The target is a Planococcaceae protein containing a CDI immunity protein domain. Its site is a largely acidic surface formed by loops, strands and helices. All structures and binding outcomes described here are computational predictions, and none has been measured.

Target sequence: MNLAEKLQIPQELTPMYDYFSFIMKGPILFLGAMRSFSQNEGYSVDYHNCEFSNEMHPLEEDYFEDGIRFSIDISHAYESEVIVSLDTFYKYLSRACTFYLEIHPDDSEEIKKLLEKIRLNLNINETN

Starting nanobody (VHH): QVQLVESGGGLVQAEGSLRLSCLVSGDVSSQRVMGWYRQAPGKQREFVARITGDTYTKYADSVRGRFTISKDNSKKTLYLQMGSLQPEDTAVYYCRLALGRDYWGQGTQVTVSS

The two are predicted to dock like this:
Amino acid sequence: MNLAEKLQIPQELTPMYDYFSFIMKGPILFLGAMRSFSQNEGYSVDYHNCEFSNEMHPLEEDYFEDGIRFSIDISHAYESEVIVSLDTFYKYLSRACTFYLEIHPDDSEEIKKLLEKIRLNLNINETN
Amino acid sequence: QVQLVESGGGLVQAEGSLRLSCLVSGDVSSQRVMGWYRQAPGKQREFVARITGDTYTKYADSVRGRFTISKDNSKKTLYLQMGSLQPEDTAVYYCRLALGRDYWGQGTQVTVSS
Repeated sequence: MNLAEKLQIPQELTPMYDYFSFIMKGPILFLGAMRSFSQNEGYSVDYHNCEFSNEMHPLEEDYFEDGIRFSIDISHAYESEVIVSLDTFYKYLSRACTFYLEIHPDDSEEIKKLLEKIRLNLNINETN
Repeated sequence: QVQLVESGGGLVQAEGSLRLSCLVSGDVSSQRVMGWYRQAPGKQREFVARITGDTYTKYADSVRGRFTISKDNSKKTLYLQMGSLQPEDTAVYYCRLALGRDYWGQGTQVTVSS
């Protein structure tokens, strides 16, 4: 099963899919992102951006109040971005982690610890 | 207790340069989200630049290309390199650290003469 089939991310959330596809290229990127997410911080690398709303101050020009923003730094007239809820982020991050562990099973203990820390920090309910 | 202390302000002629510093002191668990803000006389405080983590930077349109935000984690210091300064950059510059809440420095005055 490939990444797209595993994640099942809706087309309107393509910037989030592109982000997960990019960090899936290797353990340095994926674990780097997971460690940042576990500290309630986004992880932006190259031209792929992930920003948590708590990073922003209301005085910033592109401020958003809640959620997590995924964008591609095309710069200029074209912007490709989406803002997702914390629940949506966690849902698809969990699927990305499952796919990652099929490729990198030796990272299972670290990924599971980081994902649980993320769930707790984001106050995500387990009943769903 | 967390404290932020800005320095490096002063008087400079137009087209000049200054480098501002912000020293973070106290027992801080993270310095990953920091920024610079400024307030000109009679105006509201405005955003200048933010750094998240080690490499992600954002700038207000008015300073993009002229100012560079950076930090040195080993020295617990945030920097703002300001180039091509103009009279409209005259303001008190404030350092911010976001860590569960906002921490602010007392500010450093930058005055750009024409």

Numbering is sequential along each chain and follows no antibody scheme. Each design carries substitutions in the nanobody and is compared with the reference, the best design up to that point.

Design 1 changes Arg32 to Ser in CDR1, with Arg50 to Ile and Thr52 to Tyr in CDR2. Arg32 forms a salt bridge with target Glu41, Arg50 pairs with target Glu51, Glu55 and Glu60, and Thr52 hydrogen-bonds to target Glu55. The result is a large predicted loss, with no reliable binding pose. Removing positive charge from an acidic site is a likely cause, although no substitution is tested alone.

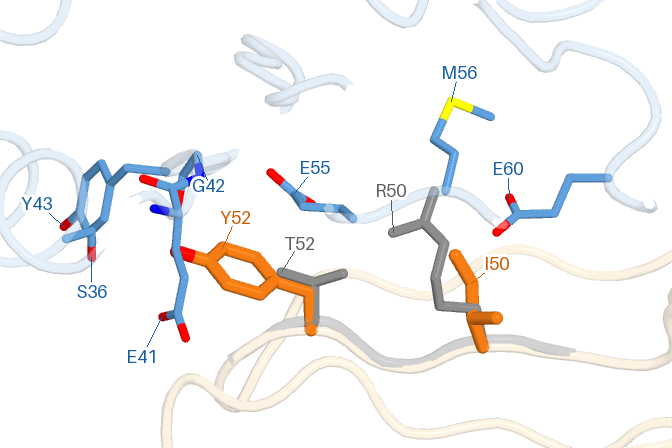
Thr52 to Tyr and Arg50 to Ile, with old side chains gray, new ones orange, and target residues including Glu41, Glu55 and Glu60 blue. Throughout, dashed lines are the polar contacts of just the one model drawn; the text follows the consensus of the predictions, so the two can differ.

Design 2 combines Ser30 to Gly in CDR1 with Arg96 to Thr and Asp102 to Gln in CDR3. Arg96 rests against target His57, while Ser30 and Asp102 only graze target Glu41 and His57, respectively. Predicted affinity is far lower, and the binder's placement is uncertain. Arg96 has the most contact to lose, making its replacement the leading suspect.

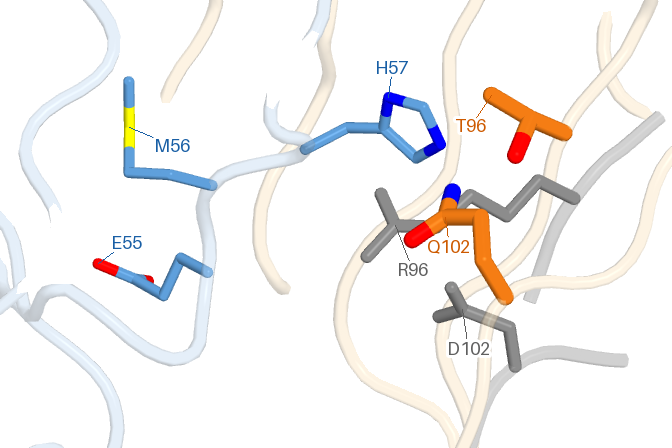
Arg96 to Thr and Asp102 to Gln beside target Glu55, Met56 and His57.

Design 3 changes Val33 to Leu in CDR1 and Arg50 to Gly. Val33 lies against target Glu55, one of the glutamates paired with Arg50. This design comes out far behind in the prediction, without a well-defined complex. The missing arginine salt bridges probably contribute, though the bulkier leucine may also matter.

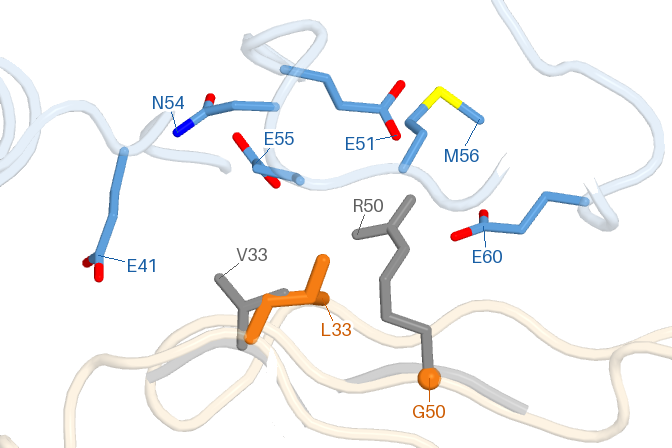
Arg50 to Gly and Val33 to Leu with target Glu51, Glu55 and Glu60.

Design 4 changes Arg50 to Tyr and Lys58 to Tyr, both in CDR2. Arg50 engages the glutamate cluster, while Lys58 pairs with target Asp62 but sits near the positive target Arg69. The variant is expected to be a much weaker binder and cannot be placed reliably. Neutral aromatic rings presumably cannot replace the charge pairing.

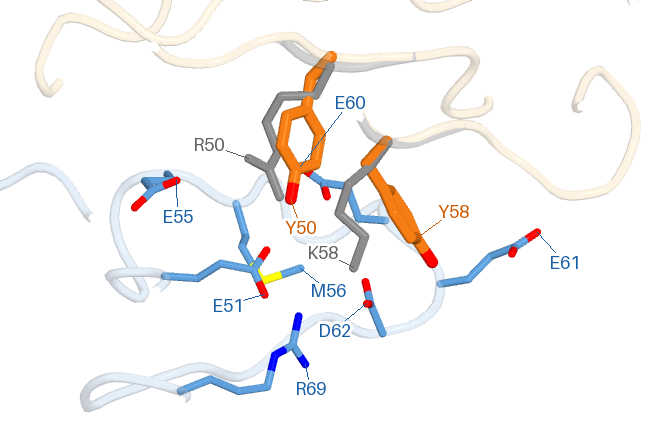
Arg50 to Tyr and Lys58 to Tyr near target Glu51, Glu60, Asp62 and Arg69.

Design 5 changes only Lys58 to Asn, at the position near target Asp62 and Arg69. It gives a predicted gain and replaces the starting nanobody as the reference. Asn58 hydrogen-bonds to target Asp62, and the pose shifts, moving the binder's Arg32 from target Glu41 to Gly42 and Tyr43. In this setting, a neutral amide may help by keeping a polar contact without repelling target Arg69.

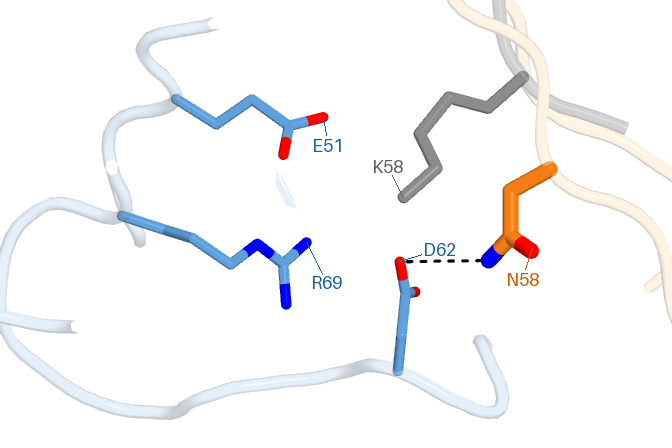
Lys58 to Asn with target Glu51, Asp62 and Arg69.

Design 6 changes Val33 to Pro, with Gly53 to Ile and Thr55 to Ser in CDR2. Val33 contacts target Glu55, Gly53 has no consistent partner, and Thr55 brushes target Asp46. The predicted loss is large, and no dependable pose emerges. The old contacts explain little, but adding proline and removing glycine could both alter loop shape.

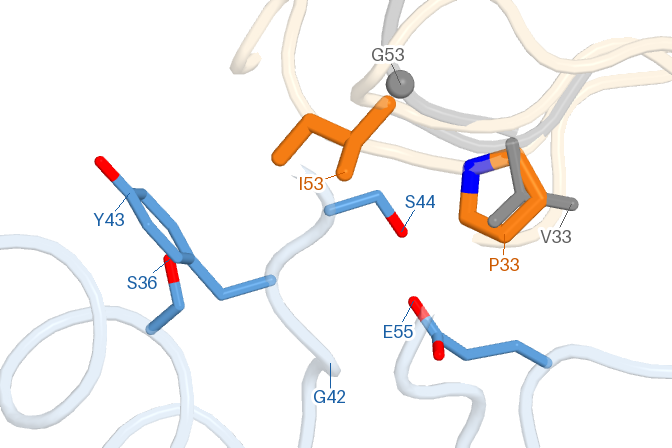
Gly53 to Ile and Val33 to Pro near target Gly42, Tyr43, Ser44 and Glu55.

Design 7 changes Arg32 to Phe, Tyr56 to Trp in CDR2, and Arg96 to Leu. Arg32 hydrogen-bonds to target Gly42, Ser44 and Cys50 and pairs with Glu55. Tyr56 lies against target Asn49 and Asp73, while Arg96 engages target Glu55, His57 and Glu60. The design is predicted to bind far more weakly, with its orientation unresolved. Hydrophobic replacements cannot supply the arginines' polar bonds, a plausible cause that leaves the effect of tryptophan unknown.

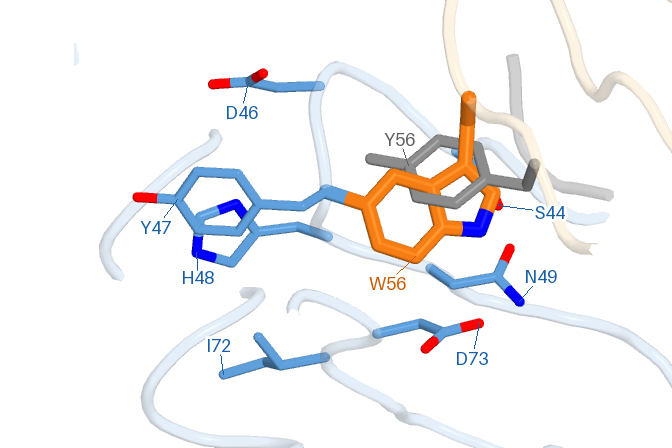
Tyr56 to Trp beside target Ser44, His48, Asn49 and Asp73.

Design 8 pairs Arg50 to Ile with Tyr59 to Phe in CDR2. Arg50 now forms salt bridges with target Glu51, Glu60 and Asp62, whereas Tyr59 scarcely reaches target Glu61. Predicted affinity is much lower, with no trustworthy pose. Every design lacking Arg50 has fared this way, suggesting that it anchors the interface, although it is never replaced alone.

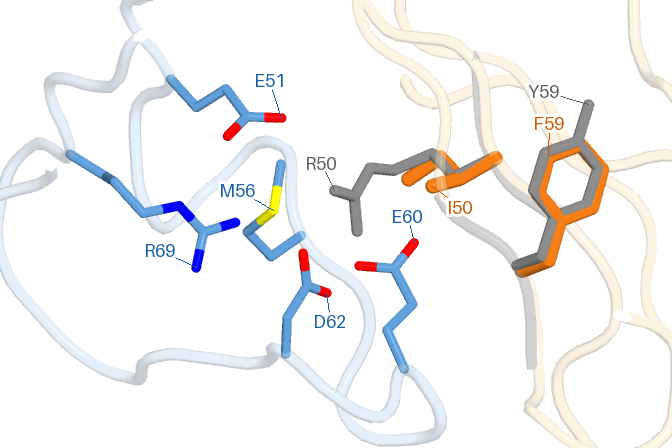
Arg50 to Ile and Tyr59 to Phe with target Glu51, Glu60 and Asp62.

Design 9 changes only Gly53 to Ile, at a position without steady target contact. It falls far behind in the prediction and yields no settled complex. Lost contacts cannot explain this. With these neighbouring residues, the loop may need glycine's flexibility or small size, and the substitution could suffice to explain design 6.

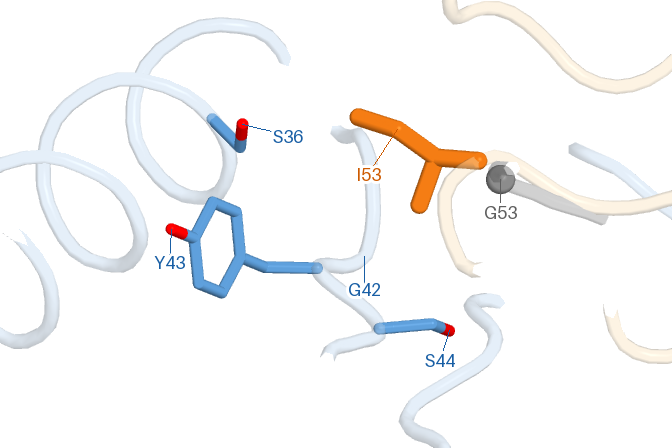
Gly53 to Ile near target Ser36, Gly42, Tyr43 and Ser44.

Design 10 changes Tyr56 to Glu, replacing the ring that lies against target Asn49 and Asp73. A large predicted loss follows, and the pose becomes uncertain. Glutamate gives up aromatic packing and brings negative charge toward an acidic surface, and both effects probably count against it.

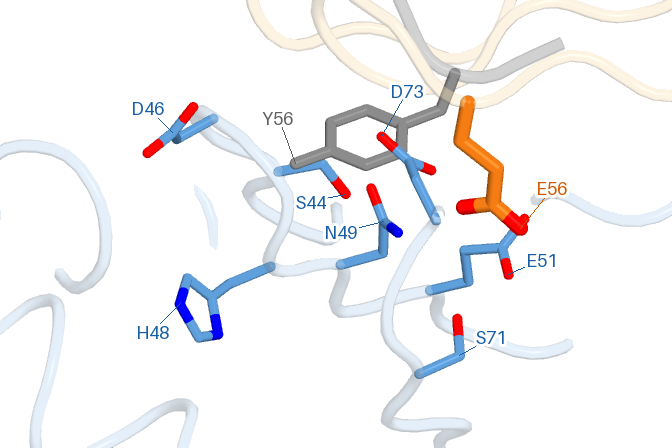
Tyr56 to Glu among target Asp46, Asn49, Glu51 and Asp73.

Design 11 changes Tyr56 to Gly and Asn58 to Lys. Tyr56 contacts target Asn49 and Asp73, and Asn58 bonds to target Asp62. The variant is predicted to bind more weakly. In a shifted pose, Gly56 only skims target Ser44, while Lys58 pairs with target Glu51, Glu60 and Asp62 but again approaches Arg69. Either the missing ring or the reversal of design 5 could be responsible.

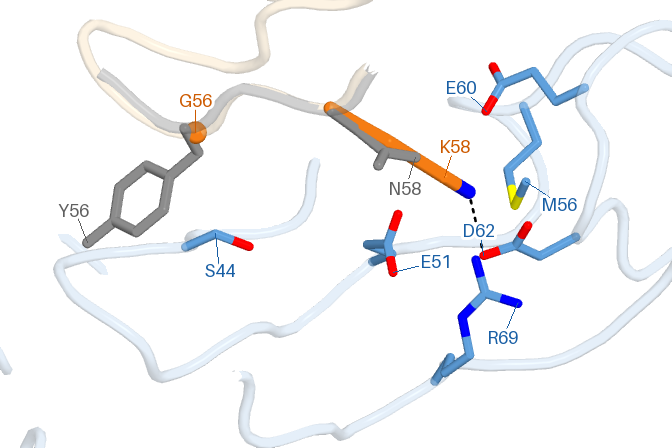
Tyr56 to Gly and Asn58 to Lys with target Ser44, Glu51, Asp62 and Arg69.

Design 12 changes Arg32 to Ala, Asn58 to Lys and, in CDR3, Leu99 to Lys. Arg32 bonds to target Gly42, Ser44, Cys50 and Glu55, Asn58 bonds to target Asp62, and Leu99 makes marginal contact with target Glu41. The design comes out ahead in the prediction and becomes the reference. Lys99 forms a salt bridge with target Glu41, and Lys58 with target Glu79. Ala32 has no lasting contact, but the binder's Gln31 reaches target Tyr43 and Ser44. Together, these contacts appear to outweigh the missing arginine.

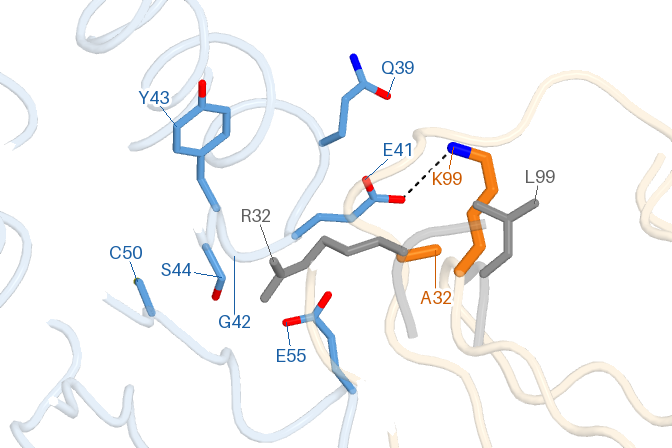
Arg32 to Ala and Leu99 to Lys near target Glu41, Gly42, Ser44 and Glu55.

Design 13 changes Ala32 to Arg and Tyr56 to Phe. Ala32 has no steady partner, while Tyr56 touches target Asn49, Glu51 and Asp73 and hydrogen-bonds to Glu79. Predicted affinity is higher, and both substitutions pass into the new reference. Arg32 recovers its earlier network as the binder's Gln31 lets go, and Phe56 settles against target Ser44, Tyr47, His48 and Asn49. The benefit may come from having Arg32 and Lys99 together, from the repositioned ring, or from both.

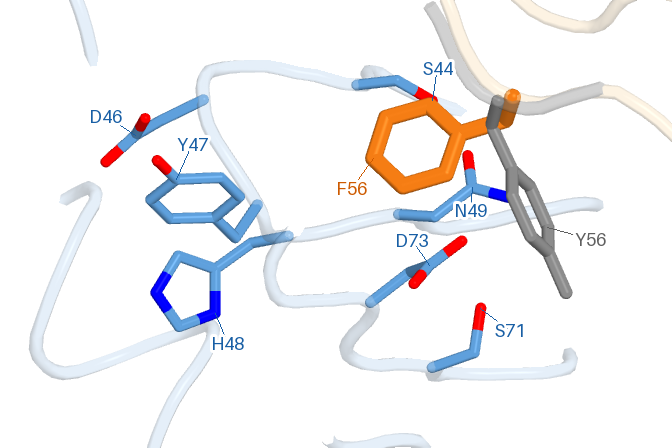
Tyr56 to Phe beside target Ser44, Tyr47, His48 and Asn49.

Design 14 changes Gly53 to Ile and Asp54 to Glu, at CDR2 positions that make no consistent target contact. It is expected to be a far weaker binder, and its placement is unreliable. As in design 9, isoleucine may distort the loop, and lengthening the adjacent acidic side chain offers no rescue.

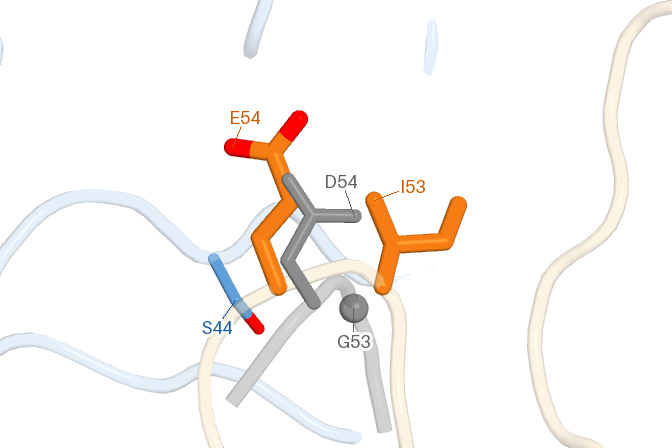
Gly53 to Ile and Asp54 to Glu with target Ser44.

Design 15 changes Thr52 to Arg, Thr55 to Ser and Phe56 to Tyr. Thr52 hydrogen-bonds to target Glu51, Thr55 grazes target Asp46, and Phe56 covers target Ser44 and Tyr47 through Asn49. The outcome is a predicted loss. The pose shifts, Tyr56 bonds to target Glu51, and Ser55 has no steady partner. Arg52 engages target Gly42, Ser44 and Glu55, while Arg32 loses its bonds to the first two, suggesting that the arginines compete for one site.

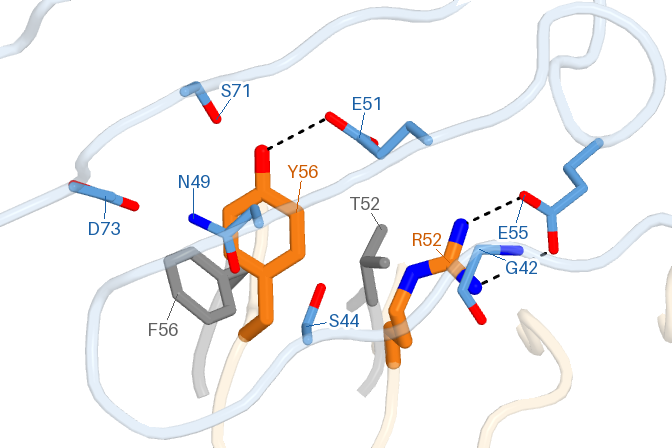
Phe56 to Tyr and Thr52 to Arg near target Gly42, Ser44, Glu51 and Glu55.

Design 16 changes only Val33 to Pro, where valine rests on target Glu55. Predicted affinity is lower. Proline keeps that contact, but the adjacent Arg32 loses its hold on target Gly42 and Ser44. The constrained backbone probably rearranges CDR1, and new bonds from the binder's Ser29 and Gln31 seem not to compensate.

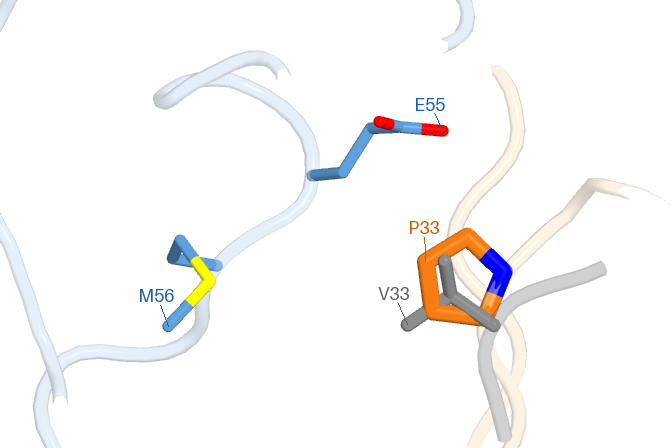
Val33 to Pro beside target Glu55 and Met56.

Design 17 changes Thr52 to Arg, Gly53 to Ile and Phe56 to Tyr. Thr52 bonds to target Glu51, Gly53 lacks a regular partner, and Phe56 covers the patch around target His48. Predicted affinity is essentially unchanged, so the reference stays. In a shifted pose, Arg52 again takes over target Gly42 and Ser44 from Arg32, Tyr56 bonds to target Glu51, and Ile53 fits against target Ser44 and Val45. Isoleucine is thus tolerated here, perhaps because the altered pose gives it room and a surface to lean on.

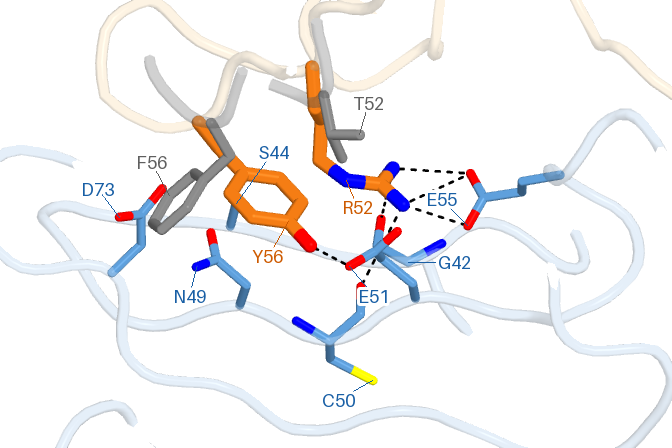
Phe56 to Tyr and Thr52 to Arg with target Gly42, Ser44, Cys50 and Glu51.

The best design overall is design 13, which is predicted to bind far more tightly than the starting nanobody and has a confidently modelled interface. Because Arg32 and Lys58 are both restored, its net substitutions are Tyr56 to Phe and Leu99 to Lys.

Final sequence: QVQLVESGGGLVQAEGSLRLSCLVSGDVSSQRVMGWYRQAPGKQREFVARITGDTFTKYADSVRGRFTISKDNSKKTLYLQMGSLQPEDTAVYYCRLAKGRDYWGQGTQVTVSS

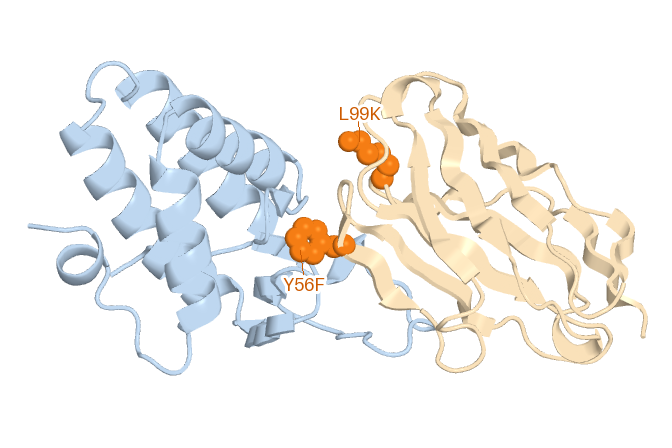
The final complex, with the target pale blue, the binder pale orange, and the side chains from Tyr56 to Phe and Leu99 to Lys as orange spheres.

The predictions favor a binder that meets this acidic site with well-placed positive side chains. Arg50 pairs with target Glu51, Glu60 and Asp62, Arg96 with target Glu60, and Lys99 with target Glu41. Arg32 links target Glu55 to the region around Gly42 and Ser44, although alanine is tolerated there alongside other changes. Position 56 suits an aromatic ring, with Phe56 and Lys99 sharing credit for the overall predicted gain. Position 58 accepts asparagine or lysine, depending on context. The framework residues Tyr37, Arg45, Phe47 and Trp104, never varied, supply packing along the target loop from His57 to Glu60.

The predictions argue against removing Arg50 or Arg96, though that evidence comes from combined substitutions, and against glutamate at binder position 56 or proline at 33. Glycine is the safer choice at 53, where isoleucine is tolerated only with Arg52 and Tyr56. An extra arginine at 52 brings no predicted gain in either combination tried, so added positive charge appears most useful where it finds a partner of its own.